Biochemist: The target is an AsnC family transcriptional regulator from Pseudomonadota.

Target sequence: MTFIVMVELERERIDQLDAFRRIVRKEVQVQQCYYVTGEADFTLICTARNMADFEALTQRLFFENANVRRFRTSVVMDRAKVGLSVSTEEE

Starting binder: SRRRRIAAFAYRAVLRLFRGRGIKALTITFEKLDPDDDDGPVRVTFDAVLETGKTITFTVDATDEDDVRDALKKAVEAQ

Backbone model:
């Protein structure tokens, strides 16, 4: 199963952003992590075997992290297209 | 902890909705209202769109899973 998670931190100093990045980098179930503009600080792409496995992941990453204020989970129903390529050619 | 039970119930409710109904879209938001208190309240926002086009939506400031259960029950009965 694939999940998109938007994460908002309480404190956003450089050292605290780096601390969150380090936690996420150790977590094999986090496939991608983006520092984004807007109300959320990070957007994660996570995988889990099932919903119970994902719930356990949220405990490790978000509930047990005092600096995580808020997170929103969207369940991915279909991976219709996956890619990150950017064309640099103009026509 | 109470927050763990809140989250566990919310995700179990998803499983029941999937088994009983087709789900077209689903988001769940958890917000710690007191991040220094591990047993403090959590604001839960639940948004589901069923394959029928009906919606199940609620927001609750929960101190335990019963608060989430009651809010979900009301939202389902309103549909």
């Amino acid at each position: 199963m694939t999940f998109i998670v938007m994460v908002e931190l309480e404190r956003e100093r450089i050292d605290q952003l780096d601390a969150f990045r380090r936690i996420v980098r150790k977590e094999v179930q986090v496939q991608q992590c983006y520092y984004v503009t807007g109300e959320a600080d990070f957007t994660l792409i996570c995988t889990a075997r099932n919903m119970a496995d994902f719930e356990a992941l949220t405990q490790r990453l978000f509930f047990e992290n005092a600096n995580v204020r808020r997170f929103r989970t969207s369940v991915v129903m279909d991976r219709a297209k996956v890619g990150l390529s950017v064309s640099t050619e103009e026509e | 902890s109470r927050r763990r039970r809140i989250a566990a119930f919310a995700y179990r409710a998803v499983l029941r909705l999937f088994r009983g109904r087709g789900i077209k879209a689903l988001t769940i938001t958890f917000e710690k209202l007191d991040p220094d208190d591990d047993d403090g309240p959590v604001r839960v926002t639940f948004d589901a769109v069923l394959e029928t086009g009906k919606t199940i939506t609620f927001t609750v400031d929960a101190t335990d899973e019963d608060d989430v259960r009651d809010a979900l029950k009301k939202a389902v009965e309103a549909q």

Structural biologist: All structures and binding outcomes here are in silico predictions, not measurements.

Biochemist: Does I23->L/I28->L/K32->P improve predicted binding to the target?

Structural biologist: No, it makes it far worse, and the model cannot place the binder reliably. In the starting design, strand residue K32 hydrogen-bonds to the backbone of target F62, F63, N65 and V68, and pairs with target R69. Proline lacks both lysine's amine and a backbone NH, making it the likeliest culprit, though the substitutions at loop position 23 and strand position 28 could contribute.

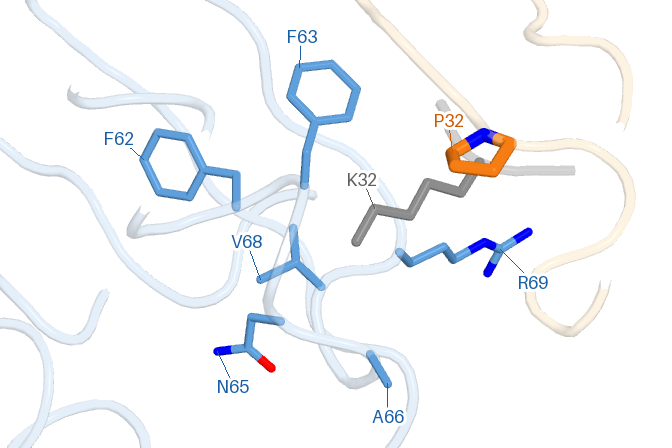
K32->P beside target F62, F63, N65, V68 and R69, with the old side chain gray, the new one orange and target residues blue. Here and below, any dashes link polar atoms that lie close in one sampled model; the text follows the consensus of the predictions, so the two can differ.

Biochemist: Explain what Y11->Q/F18->E/E31->S does to binding.

Structural biologist: It is predicted to impair it. On the binder's helix, Y11 lies against target M51, F54, E55 and T58 and hydrogen-bonds to T73; glutamine keeps only E55 and T58. Binder E18 gives up the hydrophobic contact with target M77, and S31 loses the salt bridge to target R69. Any of these losses could matter.

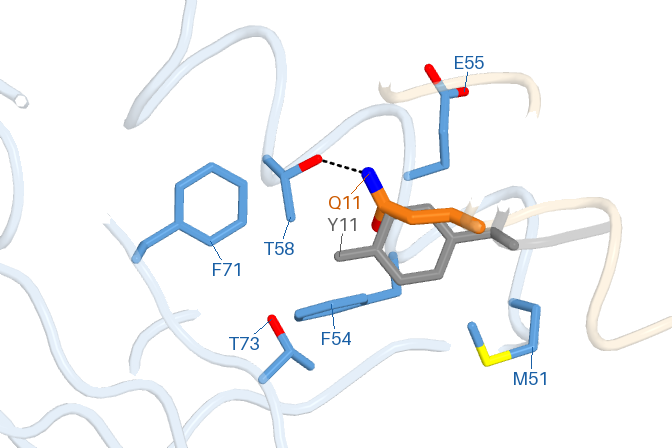
Y11->Q among target M51, F54, E55, T58 and T73.

Biochemist: What happens if we go with R4->Y/T27->H/F30->W?

Structural biologist: Predicted binding gets much weaker. Binder Y4 and H27 hydrogen-bond to target Q59 and S74 respectively, but R4's salt bridge to target E64 goes. Strand residue F30 nestles against target F63 and F71, whereas tryptophan keeps only F71, and binder K32 lets go of target F62 and F63. The larger ring may fit poorly here.

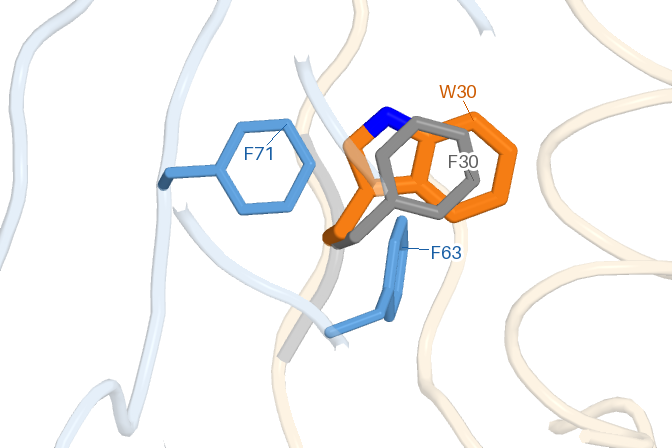
F30->W with target F63 and F71.

Biochemist: Is binding preserved in the L33->H variant?

Structural biologist: No, the prediction is that it's reduced. Neither side chain at this binder loop position touches the target consistently, so the contacts don't explain it.

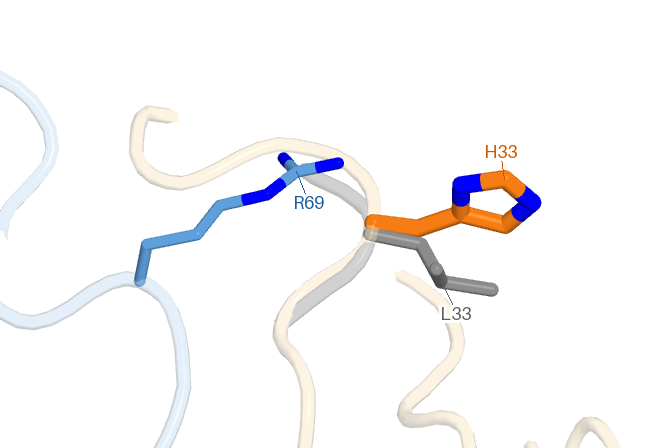
L33->H near target R69.

Biochemist: Is F18->L predicted to strengthen or weaken binding?

Structural biologist: Strengthen it, and this variant becomes the incumbent. Phenylalanine on the binder's helix meets target M77; leucine reaches both M77 and V75, although binder L26 loses its side-chain contact with V75. A smaller, branched side chain probably fits this hydrophobic patch better.

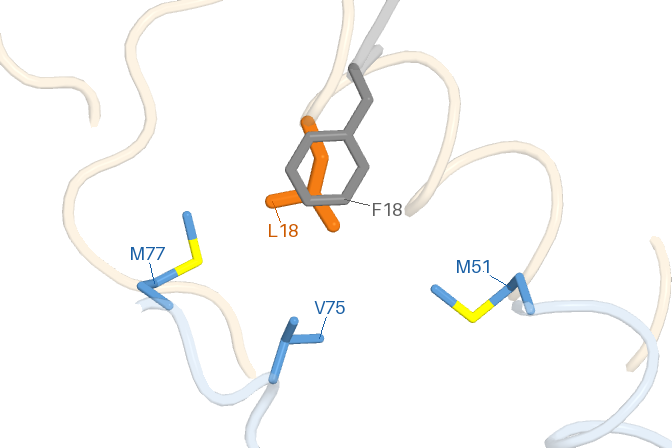
F18->L with target M51, V75 and M77.

Biochemist: Sort L26->H/I28->L into stronger binder, weaker binder or no change.

Structural biologist: Weaker than the incumbent, by prediction. Binder L28 still pairs with target T73, but H26 rests against target V75 without leucine's backbone hydrogen bond. Binder V14 and L18 also lose target M51 and M77 respectively. The end of the paired strand may be loosening.

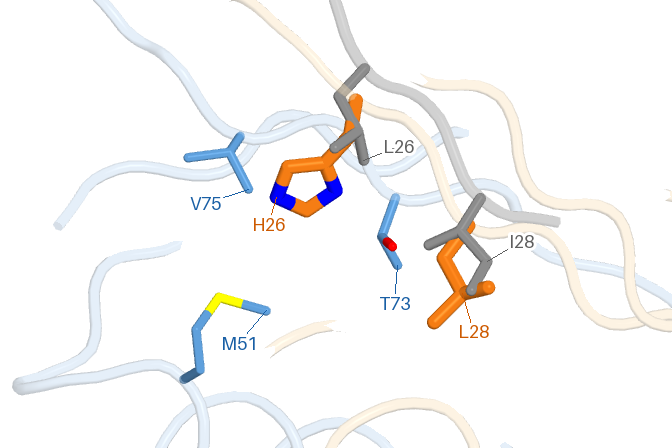
L26->H/I28->L with target M51, T73 and V75.

Biochemist: Does R3->A improve predicted binding?

Structural biologist: No, it makes it far worse. Alanine, early in the binder's helix, still touches target F63 as arginine does, but binder K32 loses its hydrogen bonds to target F62 and F63 and its packing against F63. I infer that the long arginine helps hold this corner together.

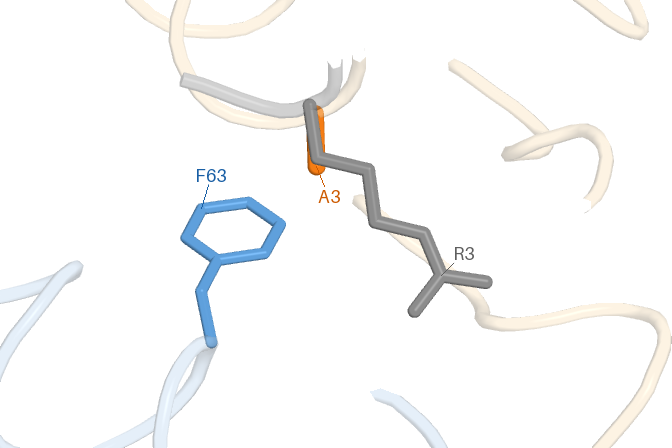
R3->A beside target F63.

Biochemist: Explain what I23->L/E31->F/P35->A does.

Structural biologist: It impairs modelled binding, and the binder docks differently. Strand residue E31 lies against target R70 in the incumbent, while phenylalanine finds no lasting partner. Binder position 35 loses its faint contact with target E10 and A66, and position 23 grazes target V75 instead of M77. With the pose shifted, blame is hard to assign.

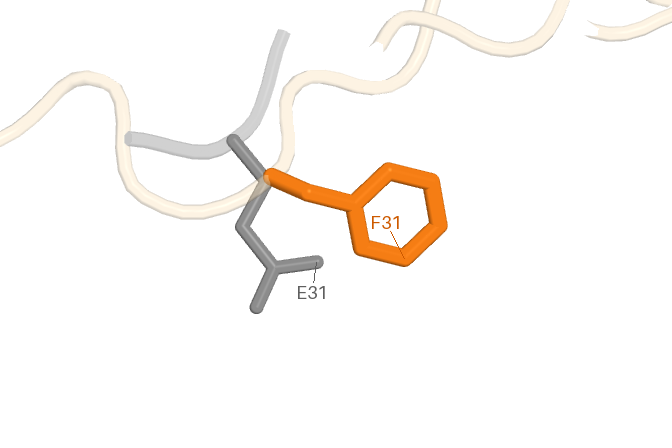
E31->F, with the old binder laid onto the new pose and no target residue close enough to draw.

Biochemist: What happens with F30->L/E31->Q?

Structural biologist: Binding is expected to get weaker. Binder L30 retains target F63 and F71, and Q31 retains target R70. Losing an aromatic ring, or a negative charge beside the target's arginines, could be responsible.

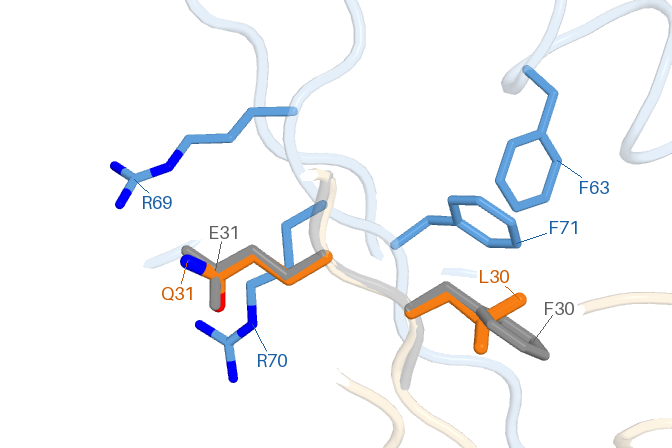
F30->L/E31->Q with target F63, R69, R70 and F71.

Biochemist: Is binding preserved with F30->L alone?

Structural biologist: No, it's reduced in the prediction, so this substitution is costly by itself. Leucine keeps the same partners and the backbone pairing with target F71, but presumably fills the space by the target's two aromatic rings less well than phenylalanine.

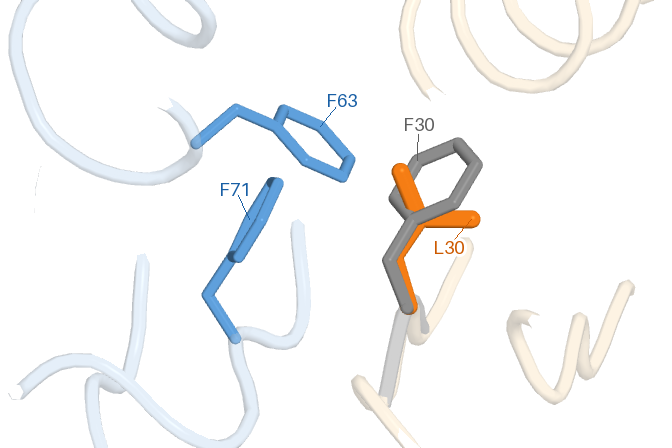
F30->L with target F63 and F71.

Biochemist: Is I28->V/F30->D predicted to strengthen or weaken binding?

Structural biologist: Weaken it greatly, with no trustworthy complex emerging. These binder residues normally pair with target T73 and F71. Aspartate would put a charge against target F63 and F71, probably a greater cost than valine's small trim.

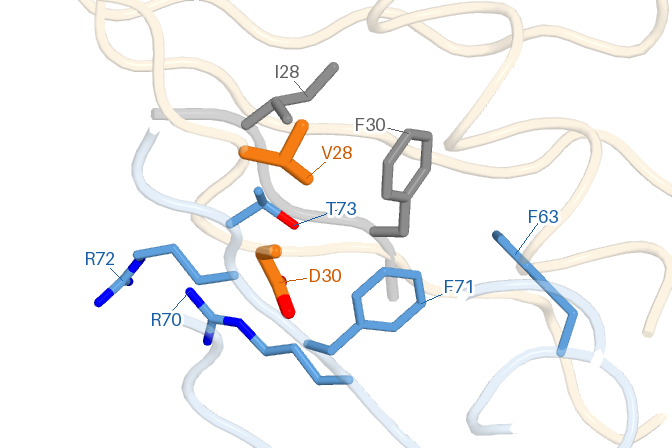
I28->V/F30->D laid onto the incumbent's pose, with target F63, F71 and T73.

Biochemist: Which bin for R4->F/Y11->F/I23->P: stronger, weaker or no change?

Structural biologist: No real change is predicted, so the incumbent stays. Binder F4 keeps target Q59 but loses the E64 salt bridge. Binder F11 keeps target M51, F54, E55 and T58 but cannot hydrogen-bond to T73, and P23 skims target M77 as isoleucine does. Both polar interactions look dispensable, unless the substitutions offset one another.

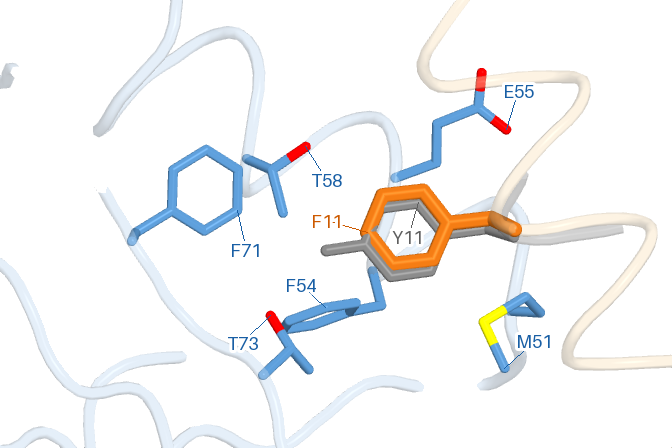
Y11->F among target M51, F54, E55, T58 and T73.

Biochemist: Does L26->E/E31->K improve predicted binding?

Structural biologist: No, it makes it far worse, leaving the binder's placement uncertain. Glutamate would bring a charge to where the binder's strand pairs with hydrophobic target V75, and lysine would face the like charges of target R69 and R70. Either mismatch might suffice.

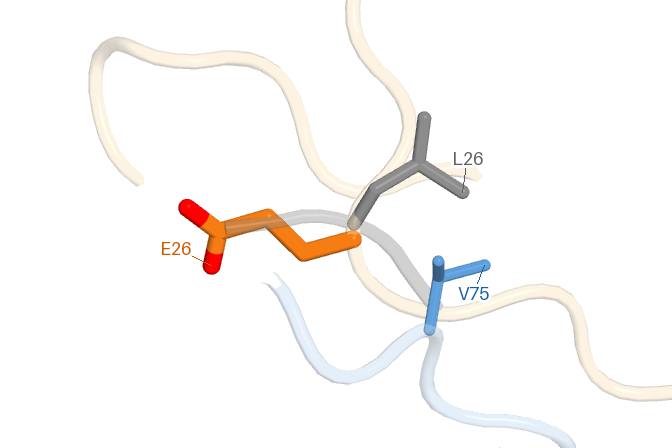
L26->E beside target V75.

Biochemist: Explain what L15->A/P35->V does.

Structural biologist: It enhances predicted binding, giving a new incumbent. On the binder's helix, alanine keeps leucine's contact with target M51. In the loop, proline only brushes target E10 and A66, whereas valine settles against E10 and R69. Binder R3 loses target F63, so that direct contact seems optional. The fuller loop contact may explain the gain, but neither substitution is isolated.

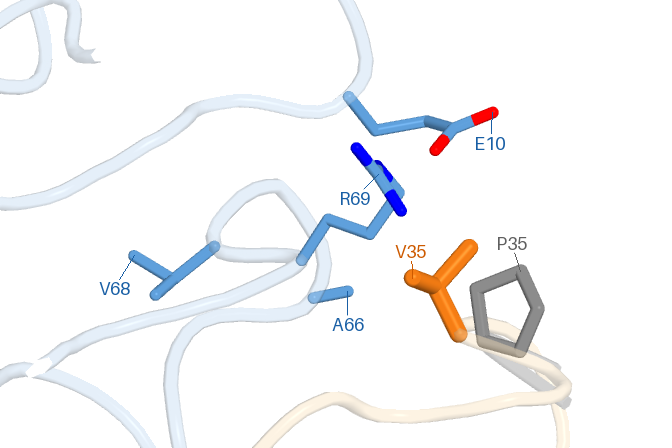
P35->V with target E10, A66, V68 and R69.

Biochemist: What happens if we go with R4->K/Y11->N/F30->N?

Structural biologist: Modelled binding gets weaker. Binder K4 preserves arginine's contacts, but N11 keeps only target E55, and L18 loses target V75 and M77. Binder N30 still touches target F63 and F71, though a small polar amide probably suits those rings poorly.

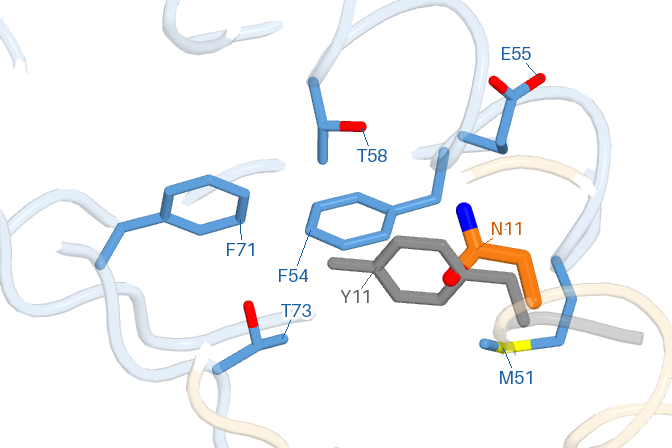
Y11->N near target M51, F54, E55, T58 and T73.

Biochemist: Is binding preserved in the Y11->N/K24->A/I28->L variant?

Structural biologist: Preserved and improved, in the prediction, so it becomes the incumbent. Binder N11 touches target M51 and E55, giving up F54, T58 and the T73 hydrogen bond. On the binder's strand, A24 grazes target M77 as lysine does, and L28 keeps the pairing with target T73. The contacts don't explain the gain. Y11->N and I28->L also appear in weaker variants, so their value may depend on their company.

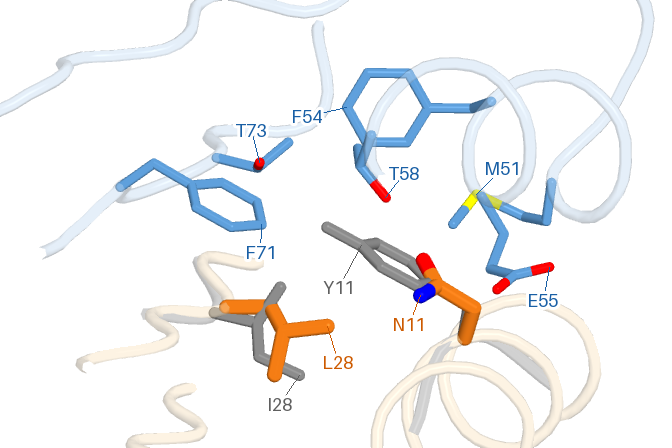
Y11->N/I28->L with target M51, F54, E55, F71 and T73.

Biochemist: Which design is best overall?

Structural biologist: That incumbent, carrying Y11->N/L15->A/F18->L/K24->A/I28->L/P35->V. Its interface is confidently modelled, and it is predicted to bind far better than the starting design.

Final binder: SRRRRIAAFANRAVARLLRGRGIAALTLTFEKLDVDDDDGPVRVTFDAVLETGKTITFTVDATDEDDVRDALKKAVEAQ

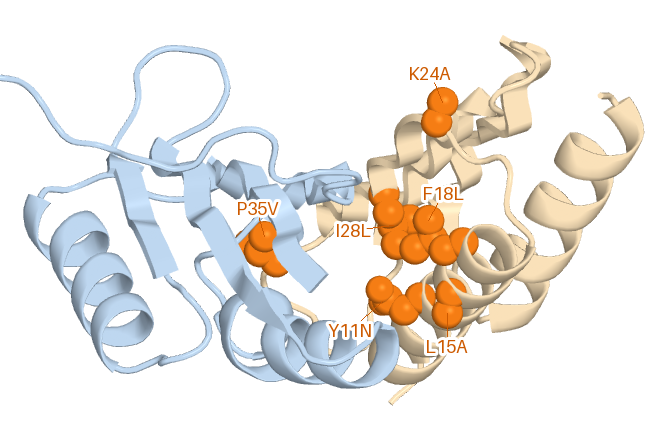
The final complex, target pale blue and binder pale orange, with side chains that differ from the start as orange spheres.

Biochemist: What does this target want from a binder?

Structural biologist: The predictions favor a strand whose positions 26, 28, 30 and 32 pair with target V75, T73, F71 and R69. They favor aliphatic side chains at 26 and 28, phenylalanine at 30 against target F63 and F71, glutamate at 31 beside the target's arginines, and lysine at 32 reaching the target backbone from F62 to V68.

On the binder's helix, they favor arginine at 3, leucine at 18 against target V75 and M77, and small hydrophobic residues at 14 and 15 against target M51. Position 11 need not be aromatic. In the loop, the best design keeps leucine at 33 and has valine at 35.

They disfavor R3->A, F30->L and L33->H individually. On evidence from combined substitutions only, also avoid proline at 32, charges at 18, 26 or 30, tryptophan or asparagine at 30, and a positive charge at 31.